The starting design was a 63-residue minibinder modelled against a phage tail terminator-like protein from Brevundimonas.

Target sequence: MQKVTDALLSRVGSLVLSPALPVAYPGLSFTPPAGGKYLTAEVFYNAPRWEGATSGRMDQGLLQITVVWPKGVATIQPITVADAVRSHFAKGTELFSNGRKVTVSQEPRIATPLIEDSRTLVPVTIPWVSA

Starting binder sequence: SILDELERYAVEVARRHPPGQFVRVRFKGIPAIVQRVEDKVYALFRNEDGEKEVLTIEKRRFN

Structure prediction before any mutation:
Amino acid sequence: MQKVTDALLSRVGSLVLSPALPVAYPGLSFTPPAGGKYLTAEVFYNAPRWEGATSGRMDQGLLQITVVWPKGVATIQPITVADAVRSHFAKGTELFSNGRKVTVSQEPRIATPLIEDSRTLVPVTIPWVSA
Amino acid sequence: SILDELERYAVEVARRHPPGQFVRVRFKGIPAIVQRVEDKVYALFRNEDGEKEVLTIEKRRFN
Repeated sequence: MQKVTDALLSRVGSLVLSPALPVAYPGLSFTPPAGGKYLTAEVFYNAPRWEGATSGRMDQGLLQITVVWPKGVATIQPITVADAVRSHFAKGTELFSNGRKVTVSQEPRIATPLIEDSRTLVPVTIPWVSA
Repeated sequence: SILDELERYAVEVARRHPPGQFVRVRFKGIPAIVQRVEDKVYALFRNEDGEKEVLTIEKRRFN
């Protein structure tokens, strides 16, 4: 599990945006920038199941990247960033960390923007598998 | 189990919403996010230890 997370988050770190945006990584201190524009990255692992014997042979889960944008800005801006994230994790992308392979198993999905009181969130869901 | 209950709840939530919509819910005090993507339903949550987990519900269990 640690190698899978390392591979996924290393891939996030190689994302090149213009202009560059800071990324809030799991377990690290993060101060949101004054402009309110940044990404979050979170790794979710499939929950263990007593009856899911096939799932026990292979790690599976989601990399959840969320584009965070200030409210009141045209939503095309964070959606364009989300599209760049989707392209960076295209289906079939293979990632390696210390001998462990992680594959993006499905095309990433950009969700309908979530409008909060002070910000807009555009979630990007990236399914992965690792044997 | 609580995961079996959350799974059933997530399927019901997913049926009521368009595919691709992130639906924030609270199930027995547990915040979760439900989303339908293609033939799967995902329920994203934190387990008892605070770890981030997802329930992936396959086509055969999703009507």

All structures and binding outcomes described here were predictions, with no affinity measurements behind them.

The binder's fourth strand lay along the target, with K52 and V54 making backbone hydrogen bonds to target Y45 and, in the case of V54, target A47. Binder Y42, L44 and V54 covered a hydrophobic patch formed by target F44 and L62, while binder F22 rested near target L114. Salt bridges joined binder D4 and E7 to target R49, binder R24 to target E116, and binder K52 to target E42. This design was the first baseline, and each new design was built on and compared with the best one so far.

The substitution F22A, in the first strand, lowered predicted affinity. The phenylalanine had lain against target Q64, A111, L114 and P123, and the alanine design could not be placed reliably. A methyl group probably covered too little of this largely nonpolar surface.

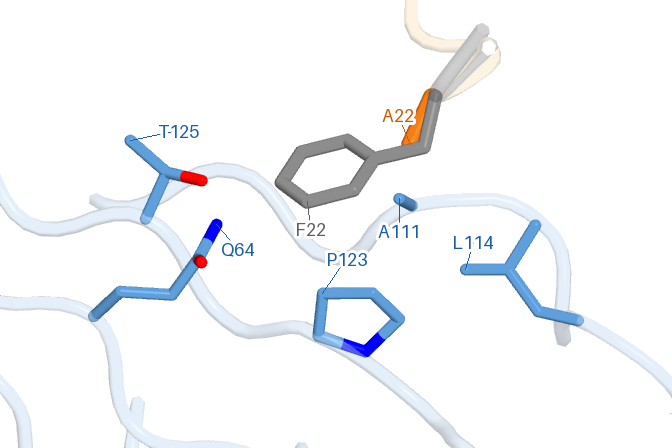
F22A near target Q64, A111, L114 and P123, with the old side chain in gray, the new one in orange and target residues in blue. Only one of the repeated predictions is pictured each time, with dashes for its possible hydrogen bonds; the description keeps to bonds found in a majority of the models.

With L55W, in the fourth strand, the binder was predicted to bind more weakly. The leucine had only grazed target A47 and R49. Tryptophan may have been too bulky beside the paired strands, although no dependable pose was available to show this.

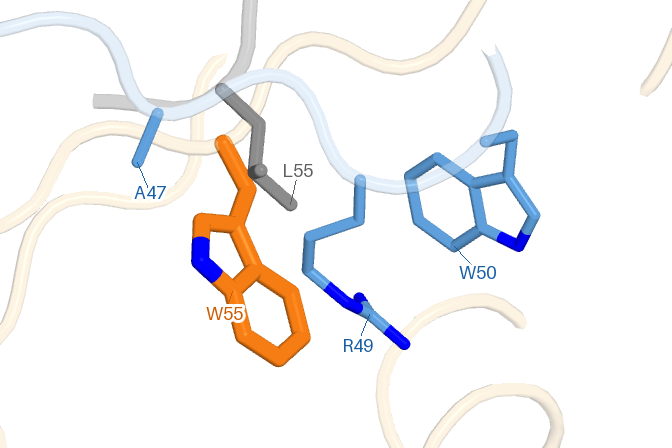
L55W beside target A47, R49 and W50.

R24F, in the first strand, brought a predicted loss. Phenylalanine could not replace the arginine's salt bridge to target E116, and an uncharged ring was plausibly a poor neighbor for that carboxylate. The new binding geometry was uncertain.

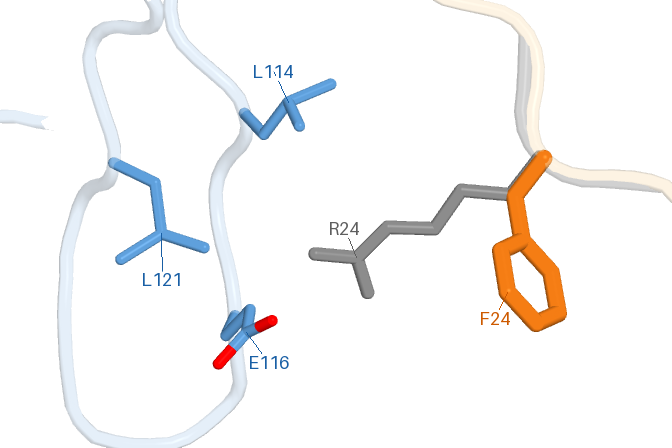
R24F overlaid on the earlier pose, with target L114, E116 and L121.

Predicted affinity decreased when V54I and L55D were combined in the fourth strand. V54 had nestled against target F44, N46 and L62, whereas L55 was peripheral. The design gave no trustworthy pose, and the effect of the larger side chain could not be separated from that of the new charge.

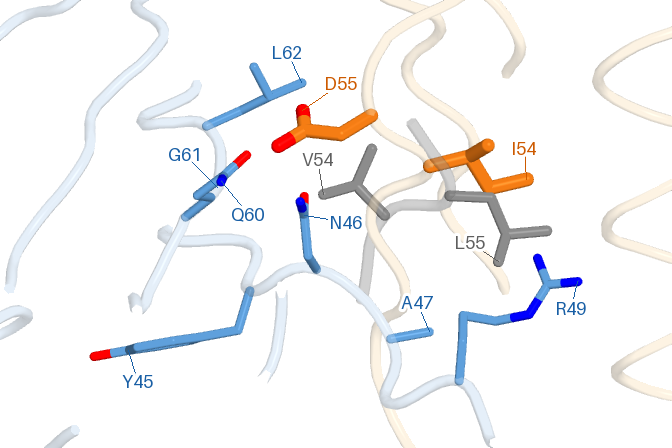
V54I and L55D overlaid on the earlier pose, with target N46, A47, R49 and L62.

For K40N, in the third strand, predicted affinity was lower. The lysine had made only glancing contact with target Q106, and the asparagine's position was unresolved, so the contacts did not explain the result.

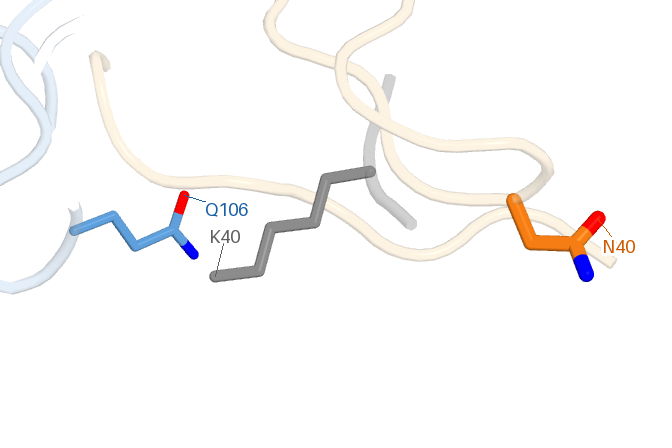
K40N overlaid on the earlier pose, with target Q106.

The loop substitution V37Y produced a large predicted gain and entered the baseline. Tyrosine kept the valine's packing against target R109 and added a hydrogen bond to target T125. Elsewhere, binder D39 formed a salt bridge with target R109, while binder L44 lost contact with target L62. The longer, hydroxyl-tipped side chain appeared to suit a site offering both an arginine to lie against and a polar partner.

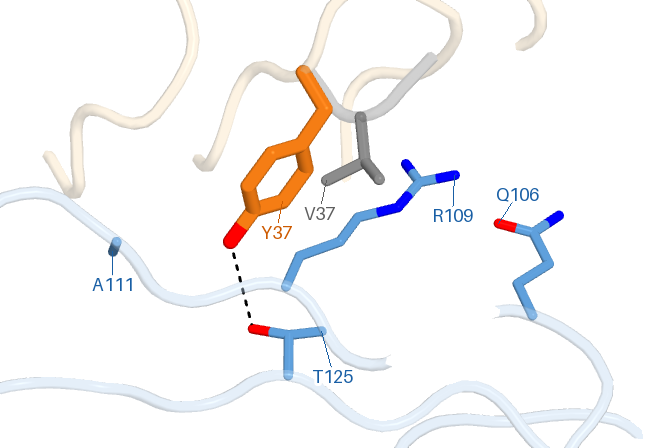
V37Y among target Q106, R109, A111 and T125.

The K40F design was predicted to bind much more weakly. Lysine had skimmed target Q106 and R109, and phenylalanine settled against Q106. That closer contact did not account for the loss, though an aromatic ring may have been ill suited to such polar surroundings.

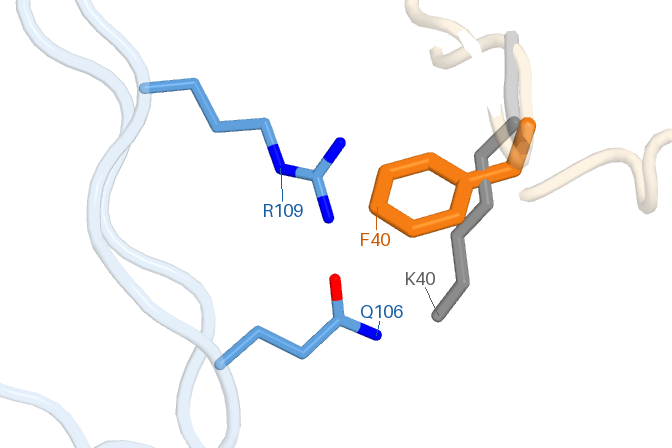
K40F next to target Q106 and R109.

P31D, in the second strand, increased predicted affinity and was carried forward. Neither proline nor aspartate touched the target consistently, so direct contacts offered no explanation. An effect on the binder's own sheet was possible, since proline lacks the backbone NH used in strand pairing.

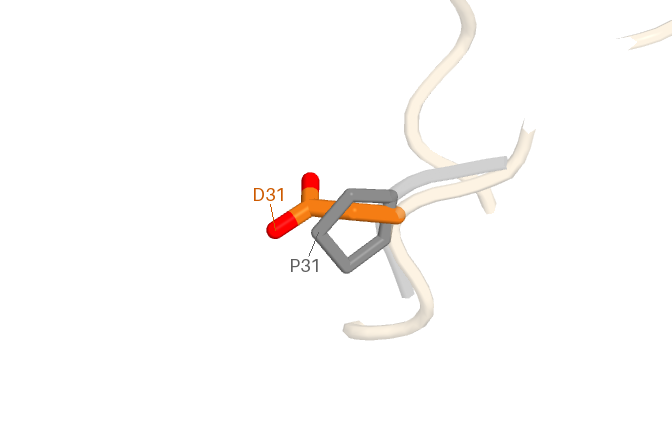
P31D, with no target residue close enough to be drawn.

A large predicted loss followed T56L, in the fourth strand. The threonine, hydrogen-bonded to target N46 in the starting design, only brushed it in this baseline. The leucine design had no well-defined placement, leaving it open whether threonine's small size, hydroxyl or strand-favoring shape had mattered.

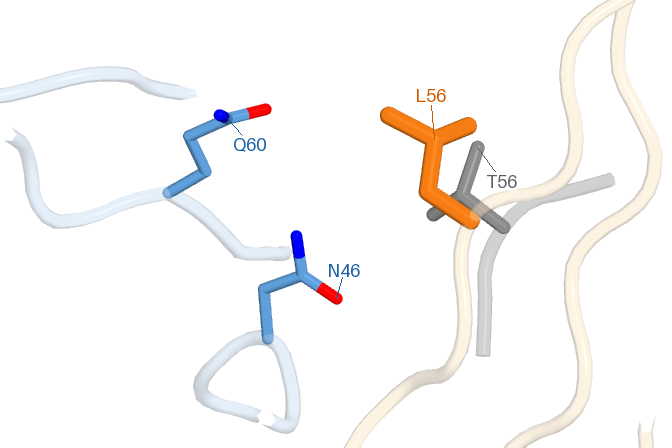
T56L near target N46 and Q60.

Together, D39Q in the loop and V54L in the fourth strand sharply decreased predicted affinity. The first removed the charge that had paired with target R109, and the second reshaped a side chain seated against target F44, N46 and L62. Either could have been responsible, and the complex was not modelled with confidence.

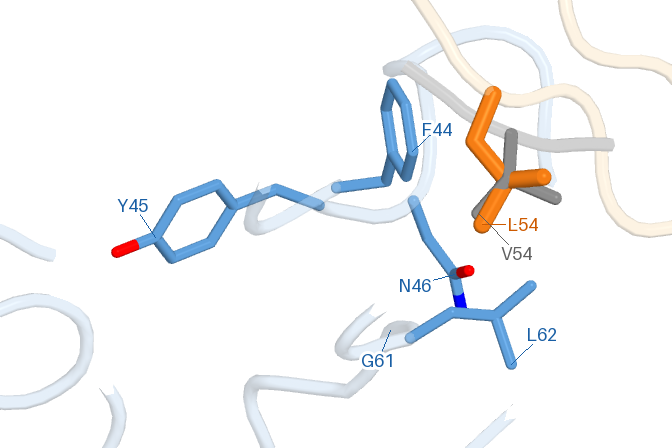
V54L with target F44, Y45, N46 and L62.

Introduced alone, V54I made predicted affinity much lower. Valine had combined side-chain packing with backbone bonds to target Y45 and A47, whereas the isoleucine design found no reliable pose. Because isoleucine retains valine's branching and adds only one carbon, the result suggested very little spare room where the two backbones met.

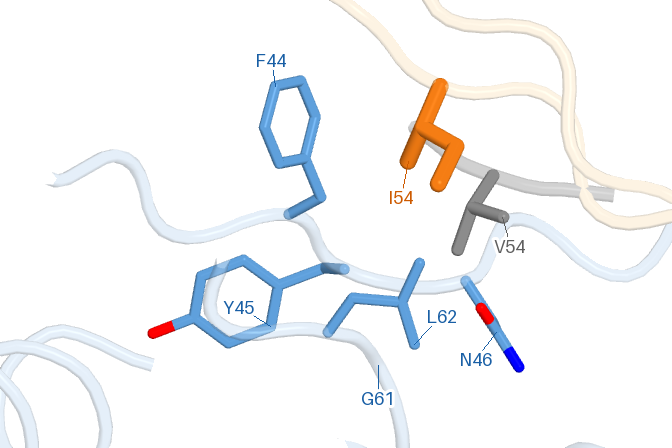
V54I with target F44, Y45, N46, G61 and L62.

The design carrying L44F and T56I, in the third and fourth strands, was predicted to bind far more weakly. Binder L44 had leaned on target F44, and T56 had lightly touched target N46. Both replacements added bulk and may have crowded the interface, but the pose was uncertain and neither could be singled out.

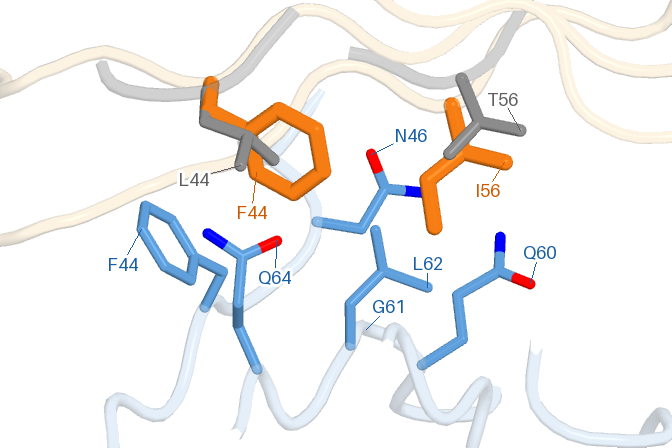
L44F and T56I facing target F44, N46, L62 and Q64.

Pairing Y37I with K40M gave a large predicted loss. Y37 had contacted target R109 and T125 and hydrogen-bonded to the latter, while K40 had scarcely reached target Q106. Isoleucine could not supply that hydrogen bond, but without a credible pose or separate designs, methionine's share of the loss remained unknown.

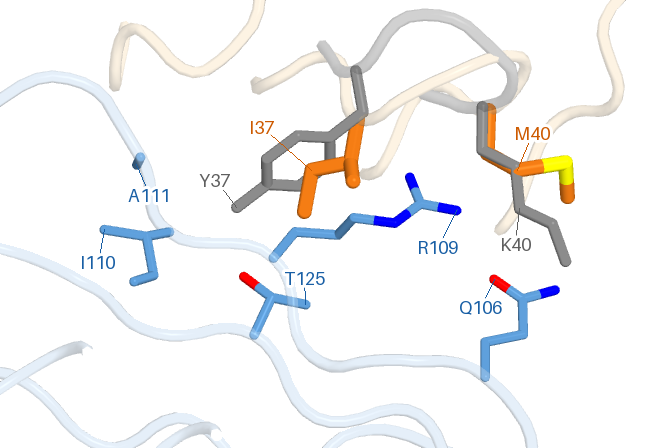
Y37I and K40M overlaid on the earlier pose, with target Q106, R109 and T125.

Predicted affinity decreased steeply with V54R. A long, charged side chain replaced the compact valine beside target F44 and L62, and no convincing bound arrangement emerged. Like the isoleucine result, this was consistent with a tight, mostly hydrophobic site.

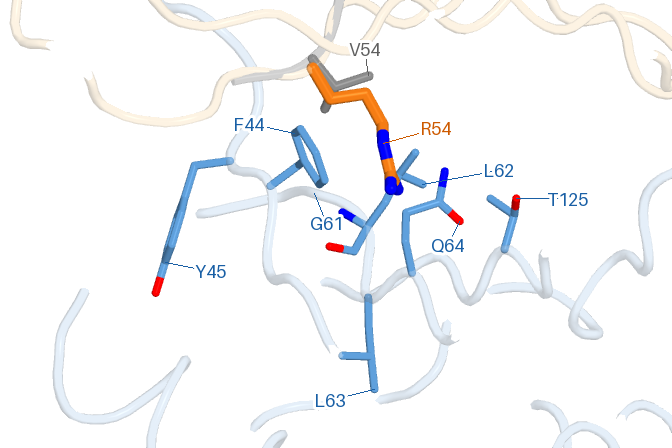
V54R overlaid on the earlier pose, with target F44, Y45, L62 and Q64.

With D4E in the helix and F22E in the first strand, predicted affinity was lower. Binder position 4 exchanged its salt bridge to target R49 for contact with target W50. E22 still touched target L114 and P123 and hydrogen-bonded to target Q64, but no longer reached A111. Binder L44 regained target L62, and Y37 stopped packing against target T125. The missing salt bridge and a charge beside nonpolar residues were both plausible causes.

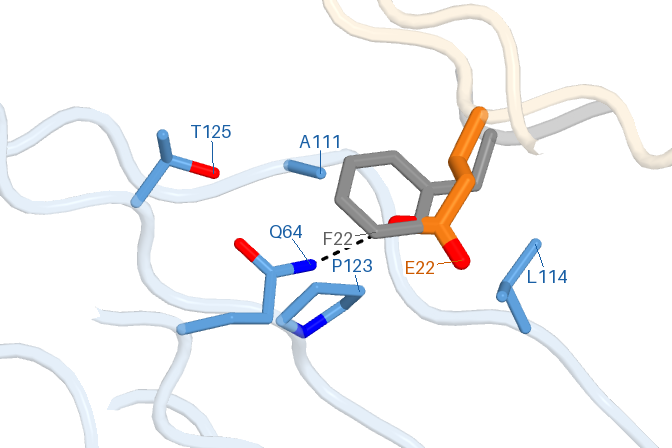
F22E among target Q64, A111, L114 and P123.

The helix substitution E7L led to a large predicted loss. The glutamate had formed a salt bridge with target R49, which leucine could not maintain. Although the new design's placement was unclear, the result suggested that this charge pair helped to anchor the helix.

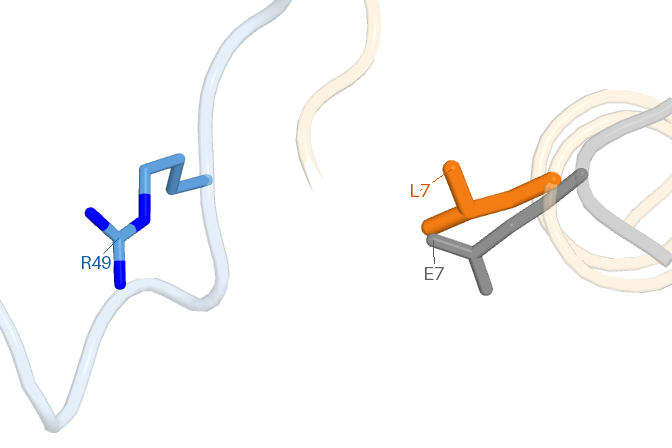
E7L opposite target R49.

The F22V design was predicted to bind more tightly and became the baseline. Valine kept the contact with target L114 but gave up those with target Q64, A111 and P123, and binder Y37 ceased to pack against target T125. Reduced contact did not itself explain a gain. Taken with the alanine and glutamate designs, the result suggested that a medium-sized, strand-favoring hydrophobic residue suited this position.

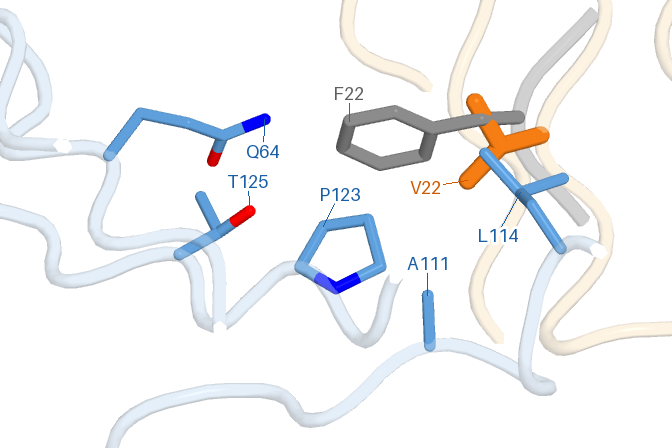
F22V among target Q64, A111, L114 and P123.

Y42W, in the third strand, decreased predicted affinity. Tryptophan retained the tyrosine's contacts with target L62 and T125 and extended to target R109 and P127. However, binder K40 now lay close to the like charge of target R109, and binder Y37 lost a contact with target A111. These neighboring changes may have outweighed the extra packing.

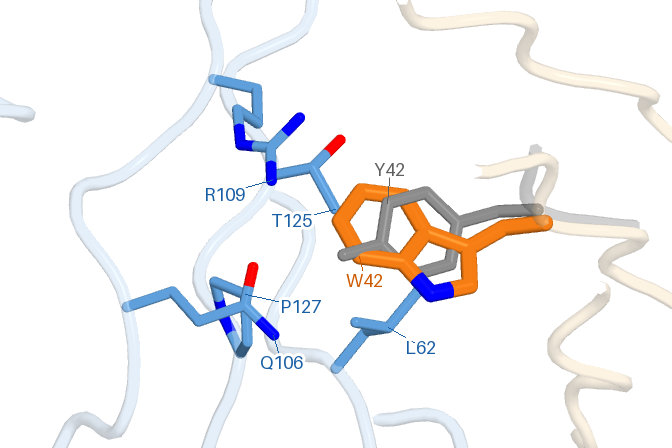
Y42W against target L62, R109, T125 and P127.

Predicted affinity was higher with K40Q and L44N, both in the third strand, and the pair was kept. Where lysine had rested against target Q106, glutamine hydrogen-bonded to target Q106 and R109. N44 preserved the leucine's contact with target F44 and added a hydrogen bond to target Q64. Binder Y42 also gained a hydrogen bond to target R109, while the R24 salt bridge to target E116 and a backbone bond from binder G20 to target T112 were lost in this comparison. The new polar contacts and the removal of a positive charge near target R109 may both have helped, but neither substitution was tested alone.

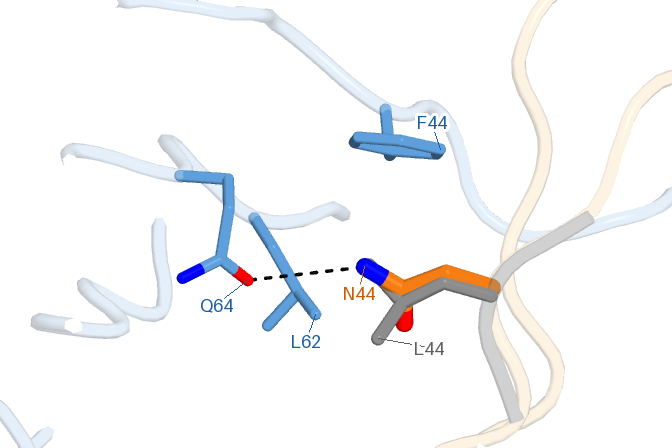
L44N beside target F44, L62 and Q64.

That design was the best overall, carrying F22V, P31D, V37Y, K40Q and L44N.

Final binder sequence: SILDELERYAVEVARRHPPGQVVRVRFKGIDAIVQRYEDQVYANFRNEDGEKEVLTIEKRRFN

It was predicted to bind far more tightly than the starting design, and its interface was modelled with confidence. The strand pairing and the salt bridges to target R49 and E42 persisted. The final model did show the bond from binder G20 to target T112 but lacked the one from Y37 to target T125, so neither appeared to be a fixed feature.

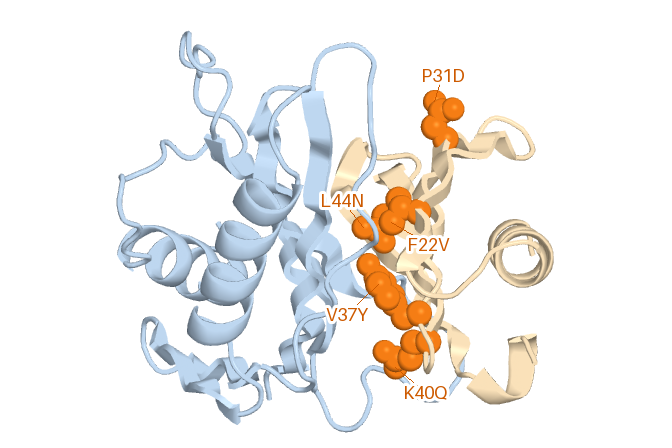
The final complex, with the target in pale blue, the binder in pale orange and side chains that differ from the start as orange spheres.

Overall, the predictions favored a binder that paired its fourth strand with the backbone of target Y45 and A47, with a compact valine at position 54 against target F44 and L62 and a lysine at 52 opposite target E42. They favored acidic helix residues facing target R49, most clearly E7, and a modest hydrophobic side chain at 22 against target L114. Around target Q106, R109 and T125, the preferred binder combination was tyrosine at 37 and 42, aspartate at 39 and glutamine at 40, the last accompanied by asparagine at 44 reaching target Q64. Away from the interface, aspartate was preferred to proline at 31.

The predictions disfavored enlarging binder positions 54 to 56, replacing E7 or R24 with hydrophobic residues, shrinking position 22 to alanine, and placing phenylalanine or asparagine at 40 or tryptophan at 42. Side chains matched to the size and polarity of each patch were a better guide to predicted affinity than added contact alone.